# Mutating an antibody Fv against a Hadarchaeum SHSP domain-containing protein

Target, an SHSP domain-containing protein from Hadarchaeum (residues unprefixed): MVKLPMVAPEICAHYHSGQRYEIHVKLPMVKKENIELSFSKKGFCIKAPRDDVVFATCYKLELPVDTNRIKTKYYDVEGLLEIIAPLLKPVKTKRIPIE

Starting Fv (heavy chain H: and light chain L:, each numbered sequentially): VH: EVQLQQSGPELVKPGASVKVSCKASGYTFTGFSMYWVKQNHGESLEWIAYIFTGSGRTFYNQKFQGKATVTLDKSSSTAFMHLNSLTSEDSAVYYCARQGNGLDFWGQGTLVTVSA VL: QAVVTQESALTTSPGETVTLTCRSSTGIAISDYTVNWVQEKPDHLFSGLIGVFDEREPGVPARFSGSLTGDKAVLTITGAQTEDEAIYFCALEHNMEKVFGGGTKLTVL

Structure prediction before any mutation:
Amino acid sequence: MVKLPMVAPEICAHYHSGQRYEIHVKLPMVKKENIELSFSKKGFCIKAPRDDVVFATCYKLELPVDTNRIKTKYYDVEGLLEIIAPLLKPVKTKRIPIE
Amino acid sequence: EVQLQQSGPELVKPGASVKVSCKASGYTFTGFSMYWVKQNHGESLEWIAYIFTGSGRTFYNQKFQGKATVTLDKSSSTAFMHLNSLTSEDSAVYYCARQGNGLDFWGQGTLVTVSA
Amino acid sequence: QAVVTQESALTTSPGETVTLTCRSSTGIAISDYTVNWVQEKPDHLFSGLIGVFDEREPGVPARFSGSLTGDKAVLTITGAQTEDEAIYFCALEHNMEKVFGGGTKLTVL
């Protein structure tokens, strides 16, 4: 069996103001059925074999997420995995006056 | 409730083959990959193979290439490991283990005894 | 050829805090591994304890905790109980190769 090199995929995480993470994982030329995504409250691990490499990494999140409400969408033409991860405890904001 | 139920013990002669099954229940089978693990005489653990249950892609420990073959039946949520050309060195307990955050759930083990 | 080293045996008493350690001889920093801990109870009953990011697996009592310190992974049992008598394995993964430690037999007397 062929041994494939492991490559960390490009990940962009956007923190949406006290509510959720919006995470994009670039997996060019990866087929959806080859994506393994595993979440915990503190982050996620991804493994996604392609013909020539295995994309793999674990990505730590600073704020805990609600693993029961994770939503994903894979855009196979772009090779883009979109992940919506709501915070376990949405951050309450407090108005701070300007002095 | 997550469970991995393995097939029963095997007593076989050298040169034979065995097929160990691992039936998953209580979760979406294709959502979690699986390791196969060998326990040598109640002591050390060695990984045998890693299988992506969504695609059936498998990666083998070099020590087990040509010895072990892992396959899936998605419709029954079952993985299989075939061990060929058995010798006394293959006598061990074999496990399937689900790869979640870690190896969170394990099968009960399948004892394979190779005896002349 | 990675070697993962654990204490072979430890003895503790109910209510005591005990720490188990796990080191690699590979020259790869412990932080570059995915580290898990698993428990083996009689007869061949394996279950996960600690996964990635030191998160306890579902159903694992709060007395179990994991950490990474310097060159080692550490499993701590705060207030050991008699049912914690078991063999504890660490597993280090790098490039999909998963290497298990030799296991620590914990006796609780």

All structures and binding effects described here were predicted by computation, and none was measured at the bench.

## Design 1: H:F52D/H:G100H

In the starting Fv, H:F52 lay against E36, K47 and P49 of the target, and the H:G100 backbone hydrogen-bonded to S38. With aspartate and histidine in their places, the modelled interaction became far weaker, so the start remained the working design. No reliable pose emerged. A carboxylate beside E36 could have been repelled, or histidine could have crowded S38, but the two effects were not separated.

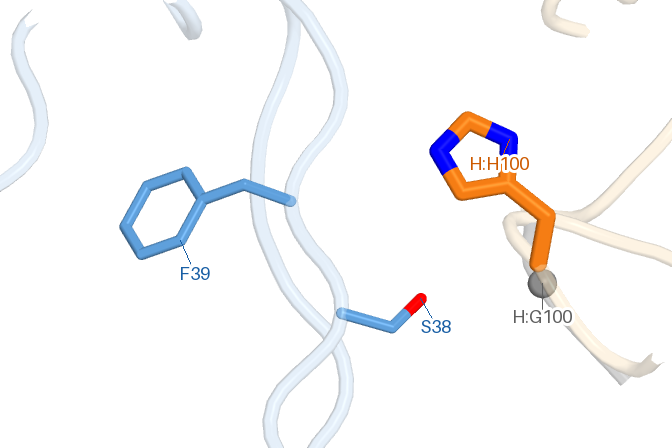
H:G100H laid onto the earlier pose near S38 and F39, with the old residue gray, the new one orange and the target blue. Throughout, dashed lines are the polar contacts of just the one model drawn; the description keeps to bonds found in a majority of the models.

## Design 2: H:S33G/L:E55D

H:S33 hydrogen-bonded to E36, while L:E55 rested against S40 and K41, bonding to S40 and the K41 backbone. Shortening both was favored by the calculation, and this became the working design. Glycine bonded to E36 through its backbone, and aspartate kept both of the glutamate's hydrogen bonds. L:N95 also gained a backbone bond to K3. The smaller residues may have allowed a closer fit without giving up their polar partners.

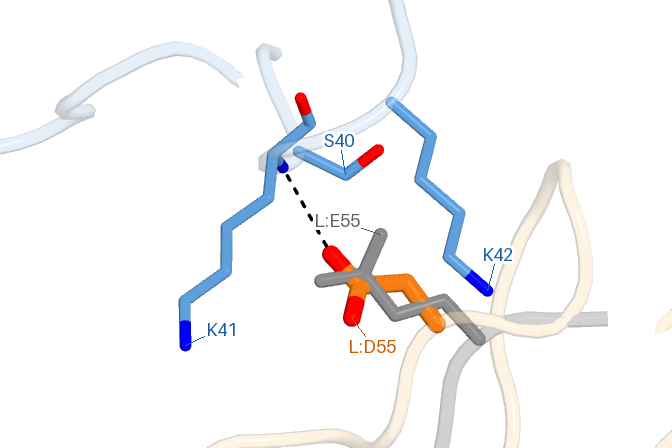
L:E55D beside target residues S40, K41 and K42.

## Design 3: H:N101G/L:I28A

H:N101, in CDR-H3, only grazed S38 and S40, and L:I28, in CDR-L1, had no lasting contact with the target. Trimmed to glycine and alanine, the pair scored below the working design and was dropped. Glycine still brushed S38, but H:F59 and L:N95 lost contacts with K3. The local contacts explained little, although looser loops were a possible cause.

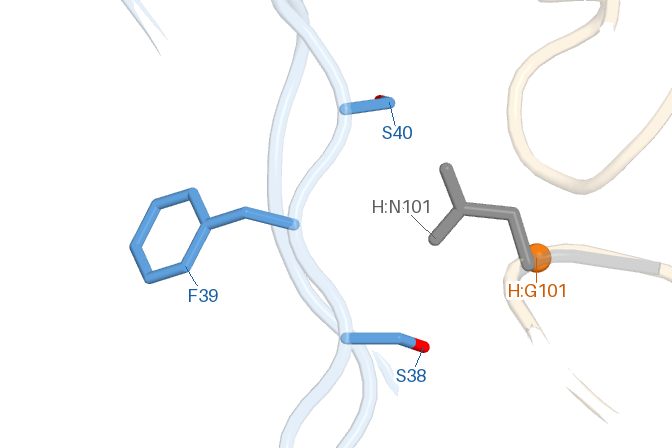
H:N101G beside target residues S38, F39 and S40.

## Design 4: H:T53K/H:S55V

Both mutations fell in CDR-H2, where H:T53 lightly touched E36 and the H:S55 backbone bonded to N34. Together they were expected to reduce affinity, and neither was kept. Lysine reached I35 and E36 and bonded to the I35 backbone, but valine merely skimmed E33 and N34. The light chain also lost hydrogen bonds to K41 and K3, so the lysine's gains may have been outweighed across the interface.

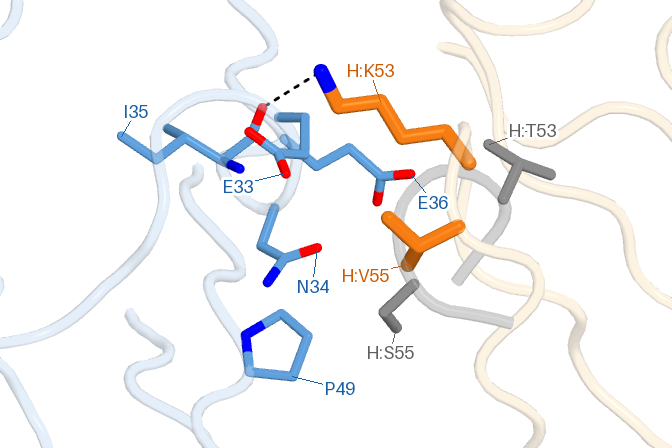
H:T53K/H:S55V with target residues E33 through E36 and P49.

## Design 5: H:N101I

Isoleucine replaced the CDR-H3 asparagine that had scarcely reached S38 and S40. The modelled interaction grew stronger, and the mutation was carried forward. H:I101 settled along S38, F39 and S40, although its neighbor H:G100 lost the backbone bond to S38. A branched hydrocarbon probably covered this target strand better than an amide, which is costly to strip of water when it finds no hydrogen-bond partner.

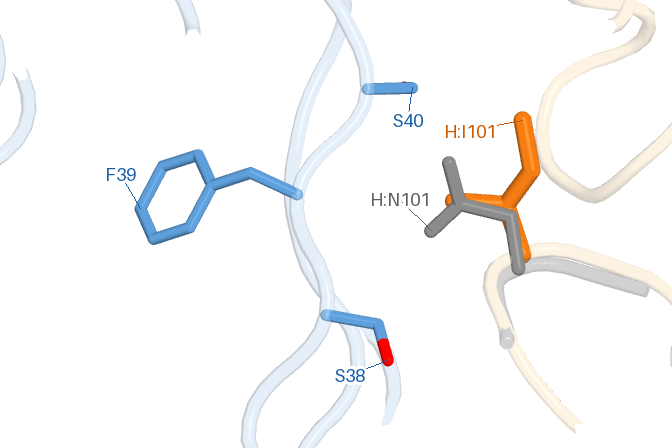
H:N101I with the target strand from S38 to S40.

## Design 6: H:G33L

The CDR-H1 glycine whose backbone bonded to E36 became leucine. By the model, this Fv was less likely to bind, so glycine stayed. Leucine pressed against E36, but the backbone bond disappeared, as did the bonds from H:Y50 to E36 and from H:S55 to N34. The added bulk seemed to disturb a polar network, offering hydrocarbon to a carboxylate that needed donors.

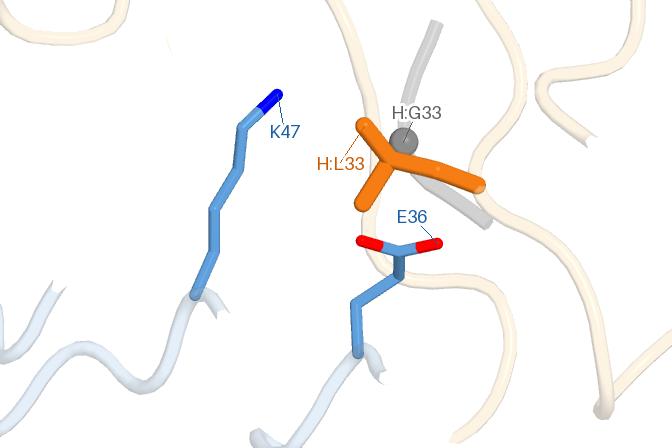
H:G33L with target residues E36 and K47.

## Design 7: H:G54L/L:F53Y

H:G54 made only glancing contact with E33 and N34, whereas L:F53, in CDR-L2, lay across K42, G43, C58, Y59 and K60. The leucine and tyrosine pair was strongly disfavored by the calculation and set aside.

Tyrosine kept those contacts and added hydrogen bonds to the backbone of C58, Y59 and K60. Leucine met E33, while H:R57 lost L4 and H:F59 lost K3. These changes did not readily explain so large a drop. Burying the hydroxyl may have been costly, or CDR-H2 may have needed the backbone freedom of glycine.

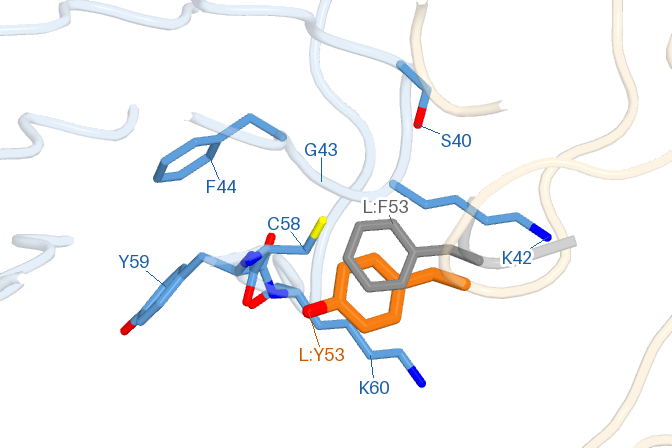
L:F53Y among target residues K42 through F44 and C58 through K60.

## Design 8: H:T30F/L:F53V

Phenylalanine replaced H:T30, which sat at the fringe of E33, I35 and E36, and valine replaced the L:F53 ring spanning K42, G43 and C58 through K60. The result scored far below the working design and was discarded. The complex could not be placed with confidence. Valine was probably too short to cover the ring's patch, though the new bulk in CDR-H1 could also have contributed.

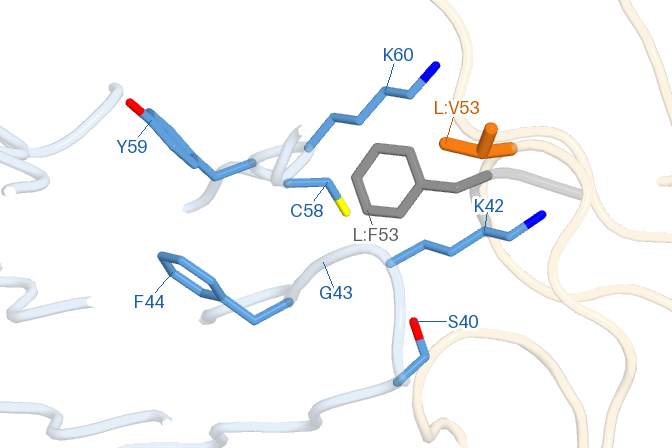
L:F53V with target residues including K42, G43, C58, Y59 and K60.

## Design 9: H:F52N/H:G54V

H:F52 now contacted E36, K47, P49 and V54, and H:G54 lay just within reach of E33 and N34. Substituting asparagine and valine was expected to reduce affinity sharply, and the working design stood. With no dependable pose, the cause remained uncertain. Losing the aromatic surface was one candidate, and forcing a β-branched residue into a glycine position was another.

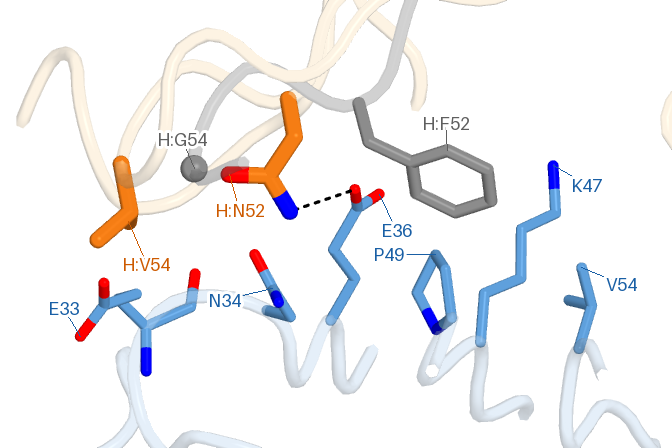
H:F52N/H:G54V with target residues E33, N34, E36, K47, P49 and V54.

## Design 10: H:G31K

H:G31, in CDR-H1, only brushed E36 and L37. Lysine there left the modelled interaction essentially unchanged and was not adopted. It made the same faint contacts and formed no salt bridge to E36, which suggested that the side chain pointed into solvent.

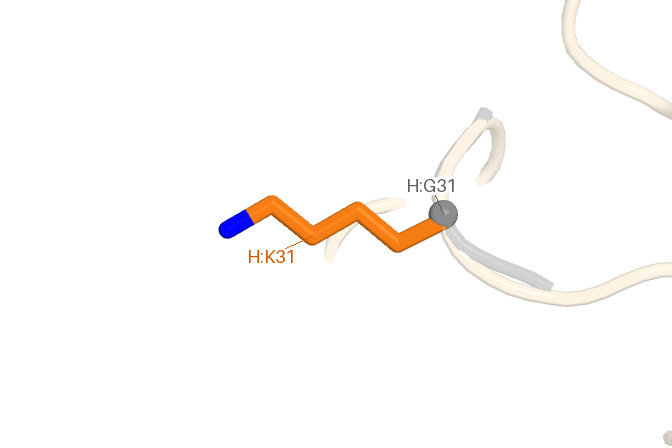
H:G31K, with no target residue near enough to be drawn.

## Design 11: H:F52Y

This mutation added a single hydroxyl to the ring lying against E36, K47, P49 and V54. The model judged the variant much less likely to bind, and phenylalanine was retained. No trustworthy pose was found, but here the loss could be assigned to one position. A snug site that preferred a wholly nonpolar ring would account for it, and would also fit the aspartate and asparagine variants.

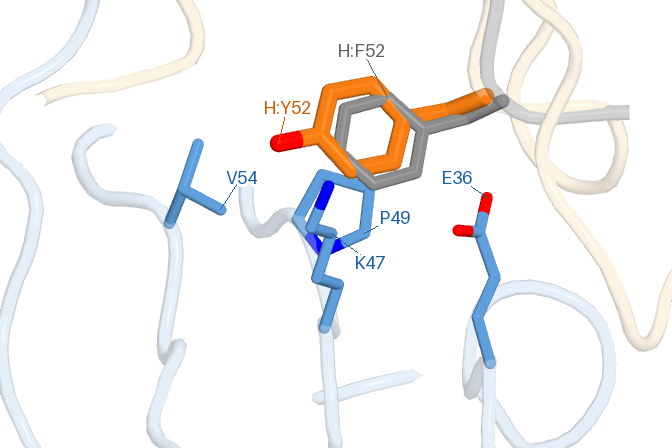
H:F52Y with target residues E36, K47, P49 and V54.

## Design 12: H:G31R/H:G33S

Arginine replaced H:G31, at the edge of E36 and L37, and serine returned in place of H:G33, whose backbone bonded to E36. The calculation disfavored the combination, so both glycines stayed. Arginine remained peripheral. Serine bonded to E36 through both backbone and side chain, and H:Y50 gained a bond to K47, so the contacts gave no evident reason for the decline.

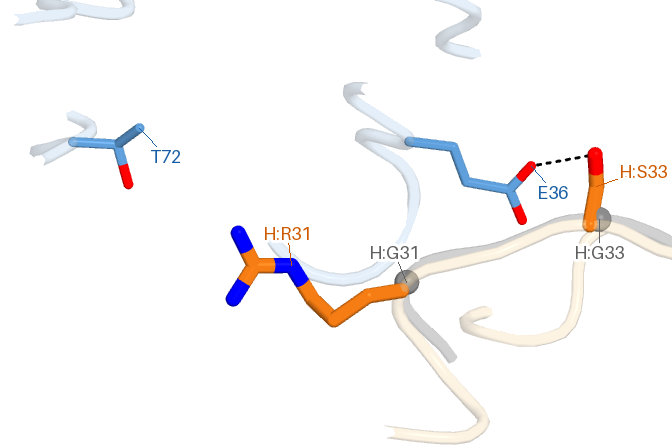
H:G31R/H:G33S with target residues E36 and T72.

## Design 13: H:G33S

Serine alone now replaced the glycine bonded to E36. It scored below the working design and was not kept, showing that serine could cause a decline without arginine. The extra bonds to E36 and K47 appeared again, while H:S55 lost its backbone bond to N34. Taken with leucine, this suggested that the position favored minimal bulk or a conformation easiest for glycine, and that H:S33G had contributed to the gain in design 2.

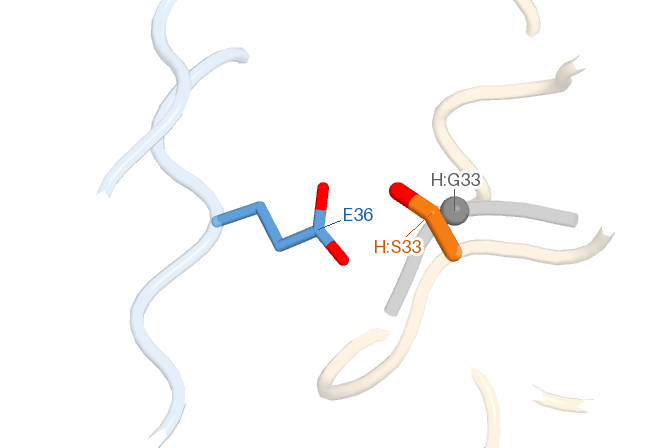
H:G33S beside target residue E36.

## Design 14: H:Q99L/L:T34I

Two polar residues with marginal contacts, H:Q99 near S38 and K47 and L:T34 near C58, became hydrophobic. The modelled interaction weakened, and the pair was left behind. Isoleucine made fuller contact with C58, while leucine gained nothing. The contacts did not account for the loss, though either original residue may have helped support its loop.

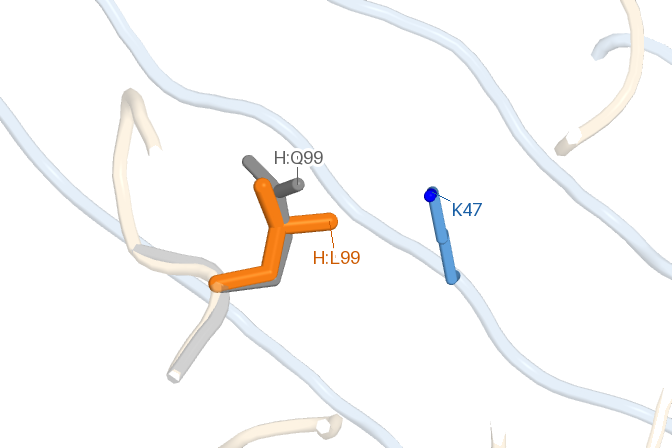
H:Q99L near target residue K47.

## Design 15: H:R57Y/H:F59I

In CDR-H2, H:R57 lay against the target's L4 and bonded to the R50 backbone, while H:F59 rested on K3. Tyrosine and isoleucine were expected to enhance affinity, and both entered the working design. Tyrosine bonded to the L4 backbone and covered L4, P49 and V54. Isoleucine kept the K3 contact, and L:F53 picked up F44. An aromatic ring plausibly suited the nonpolar patch better than arginine, but neither mutation was tested alone.

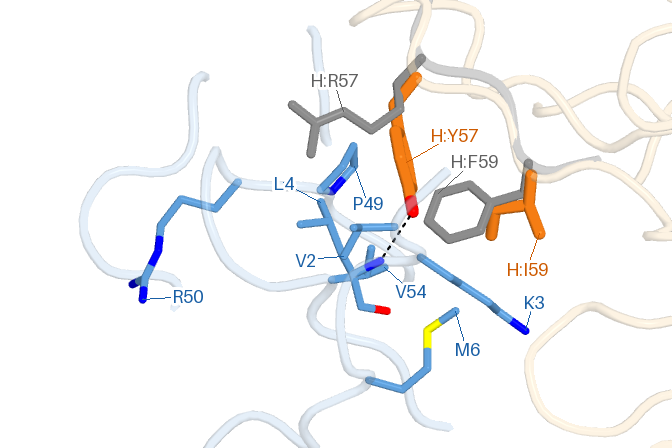
H:R57Y/H:F59I with target residues including K3, L4, P49, R50 and V54.

## Design 16: H:G31S/L:F53Q

H:G31 skirted I35, E36 and L37, while L:F53 covered K42 through F44 and C58 through K60. With serine and glutamine, the Fv scored far below the working design, which was retained. Serine's contacts were as faint as glycine's, but glutamine had no stable hold on the target, and neighboring L:V52 lost C45 and C58. Removal of the ring was therefore the likelier cause.

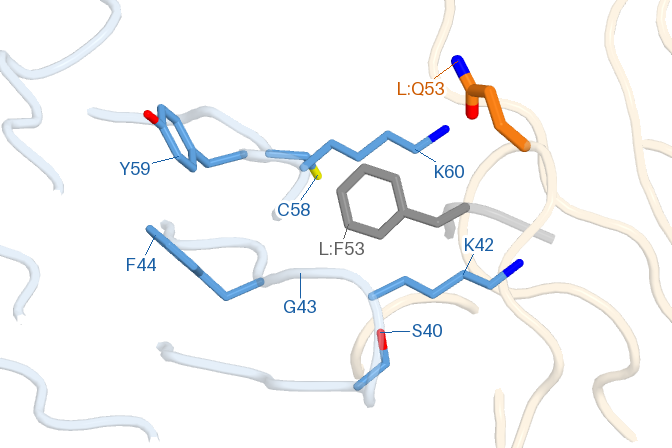
L:F53Q with target residues S40, K42 through F44 and C58 through K60.

## The final design and what the target wants

Design 15 was the best overall. Carrying H:S33G/H:R57Y/H:F59I/H:N101I/L:E55D, it scored far above the start and had a confidently predicted interface.

Final Fv: VH: EVQLQQSGPELVKPGASVKVSCKASGYTFTGFGMYWVKQNHGESLEWIAYIFTGSGYTIYNQKFQGKATVTLDKSSSTAFMHLNSLTSEDSAVYYCARQGIGLDFWGQGTLVTVSA VL: QAVVTQESALTTSPGETVTLTCRSSTGIAISDYTVNWVQEKPDHLFSGLIGVFDDREPGVPARFSGSLTGDKAVLTITGAQTEDEAIYFCALEHNMEKVFGGGTKLTVL

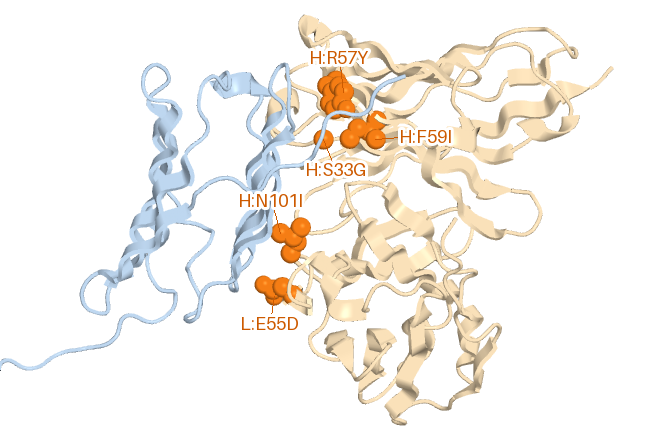
The final complex, with the target pale blue, the Fv pale orange and side chains that differ from the start as orange spheres.

The predictions favored two phenylalanine anchors, H:F52 against E36, K47, P49 and V54, and L:F53 across K42 through F44 and C58 through K60. They also favored a branched hydrophobic residue, H:I101, along S38 through S40, and the aromatic H:Y57 over L4, P49 and V54, paired with H:I59.

Polar partners completed the modelled interface. H:G33 and H:Y50 bonded to E36, H:S55 to N34, and the short acidic L:D55 to S40 and the K41 backbone. Salt bridges joined L:E93 to K47, L:E97 to K3 and H:K74 to E33.

The calculations argued against adding a side chain at H:G33 or even a hydroxyl at H:F52. Every design that replaced L:F53 or H:G54 also fared far worse, although each carried a second mutation, and positive charge at H:G31 brought no evident benefit. Extra hydrogen bonds were a poor guide on their own. The predictions favored fuller nonpolar coverage of the target, with both anchors intact and room left around E36.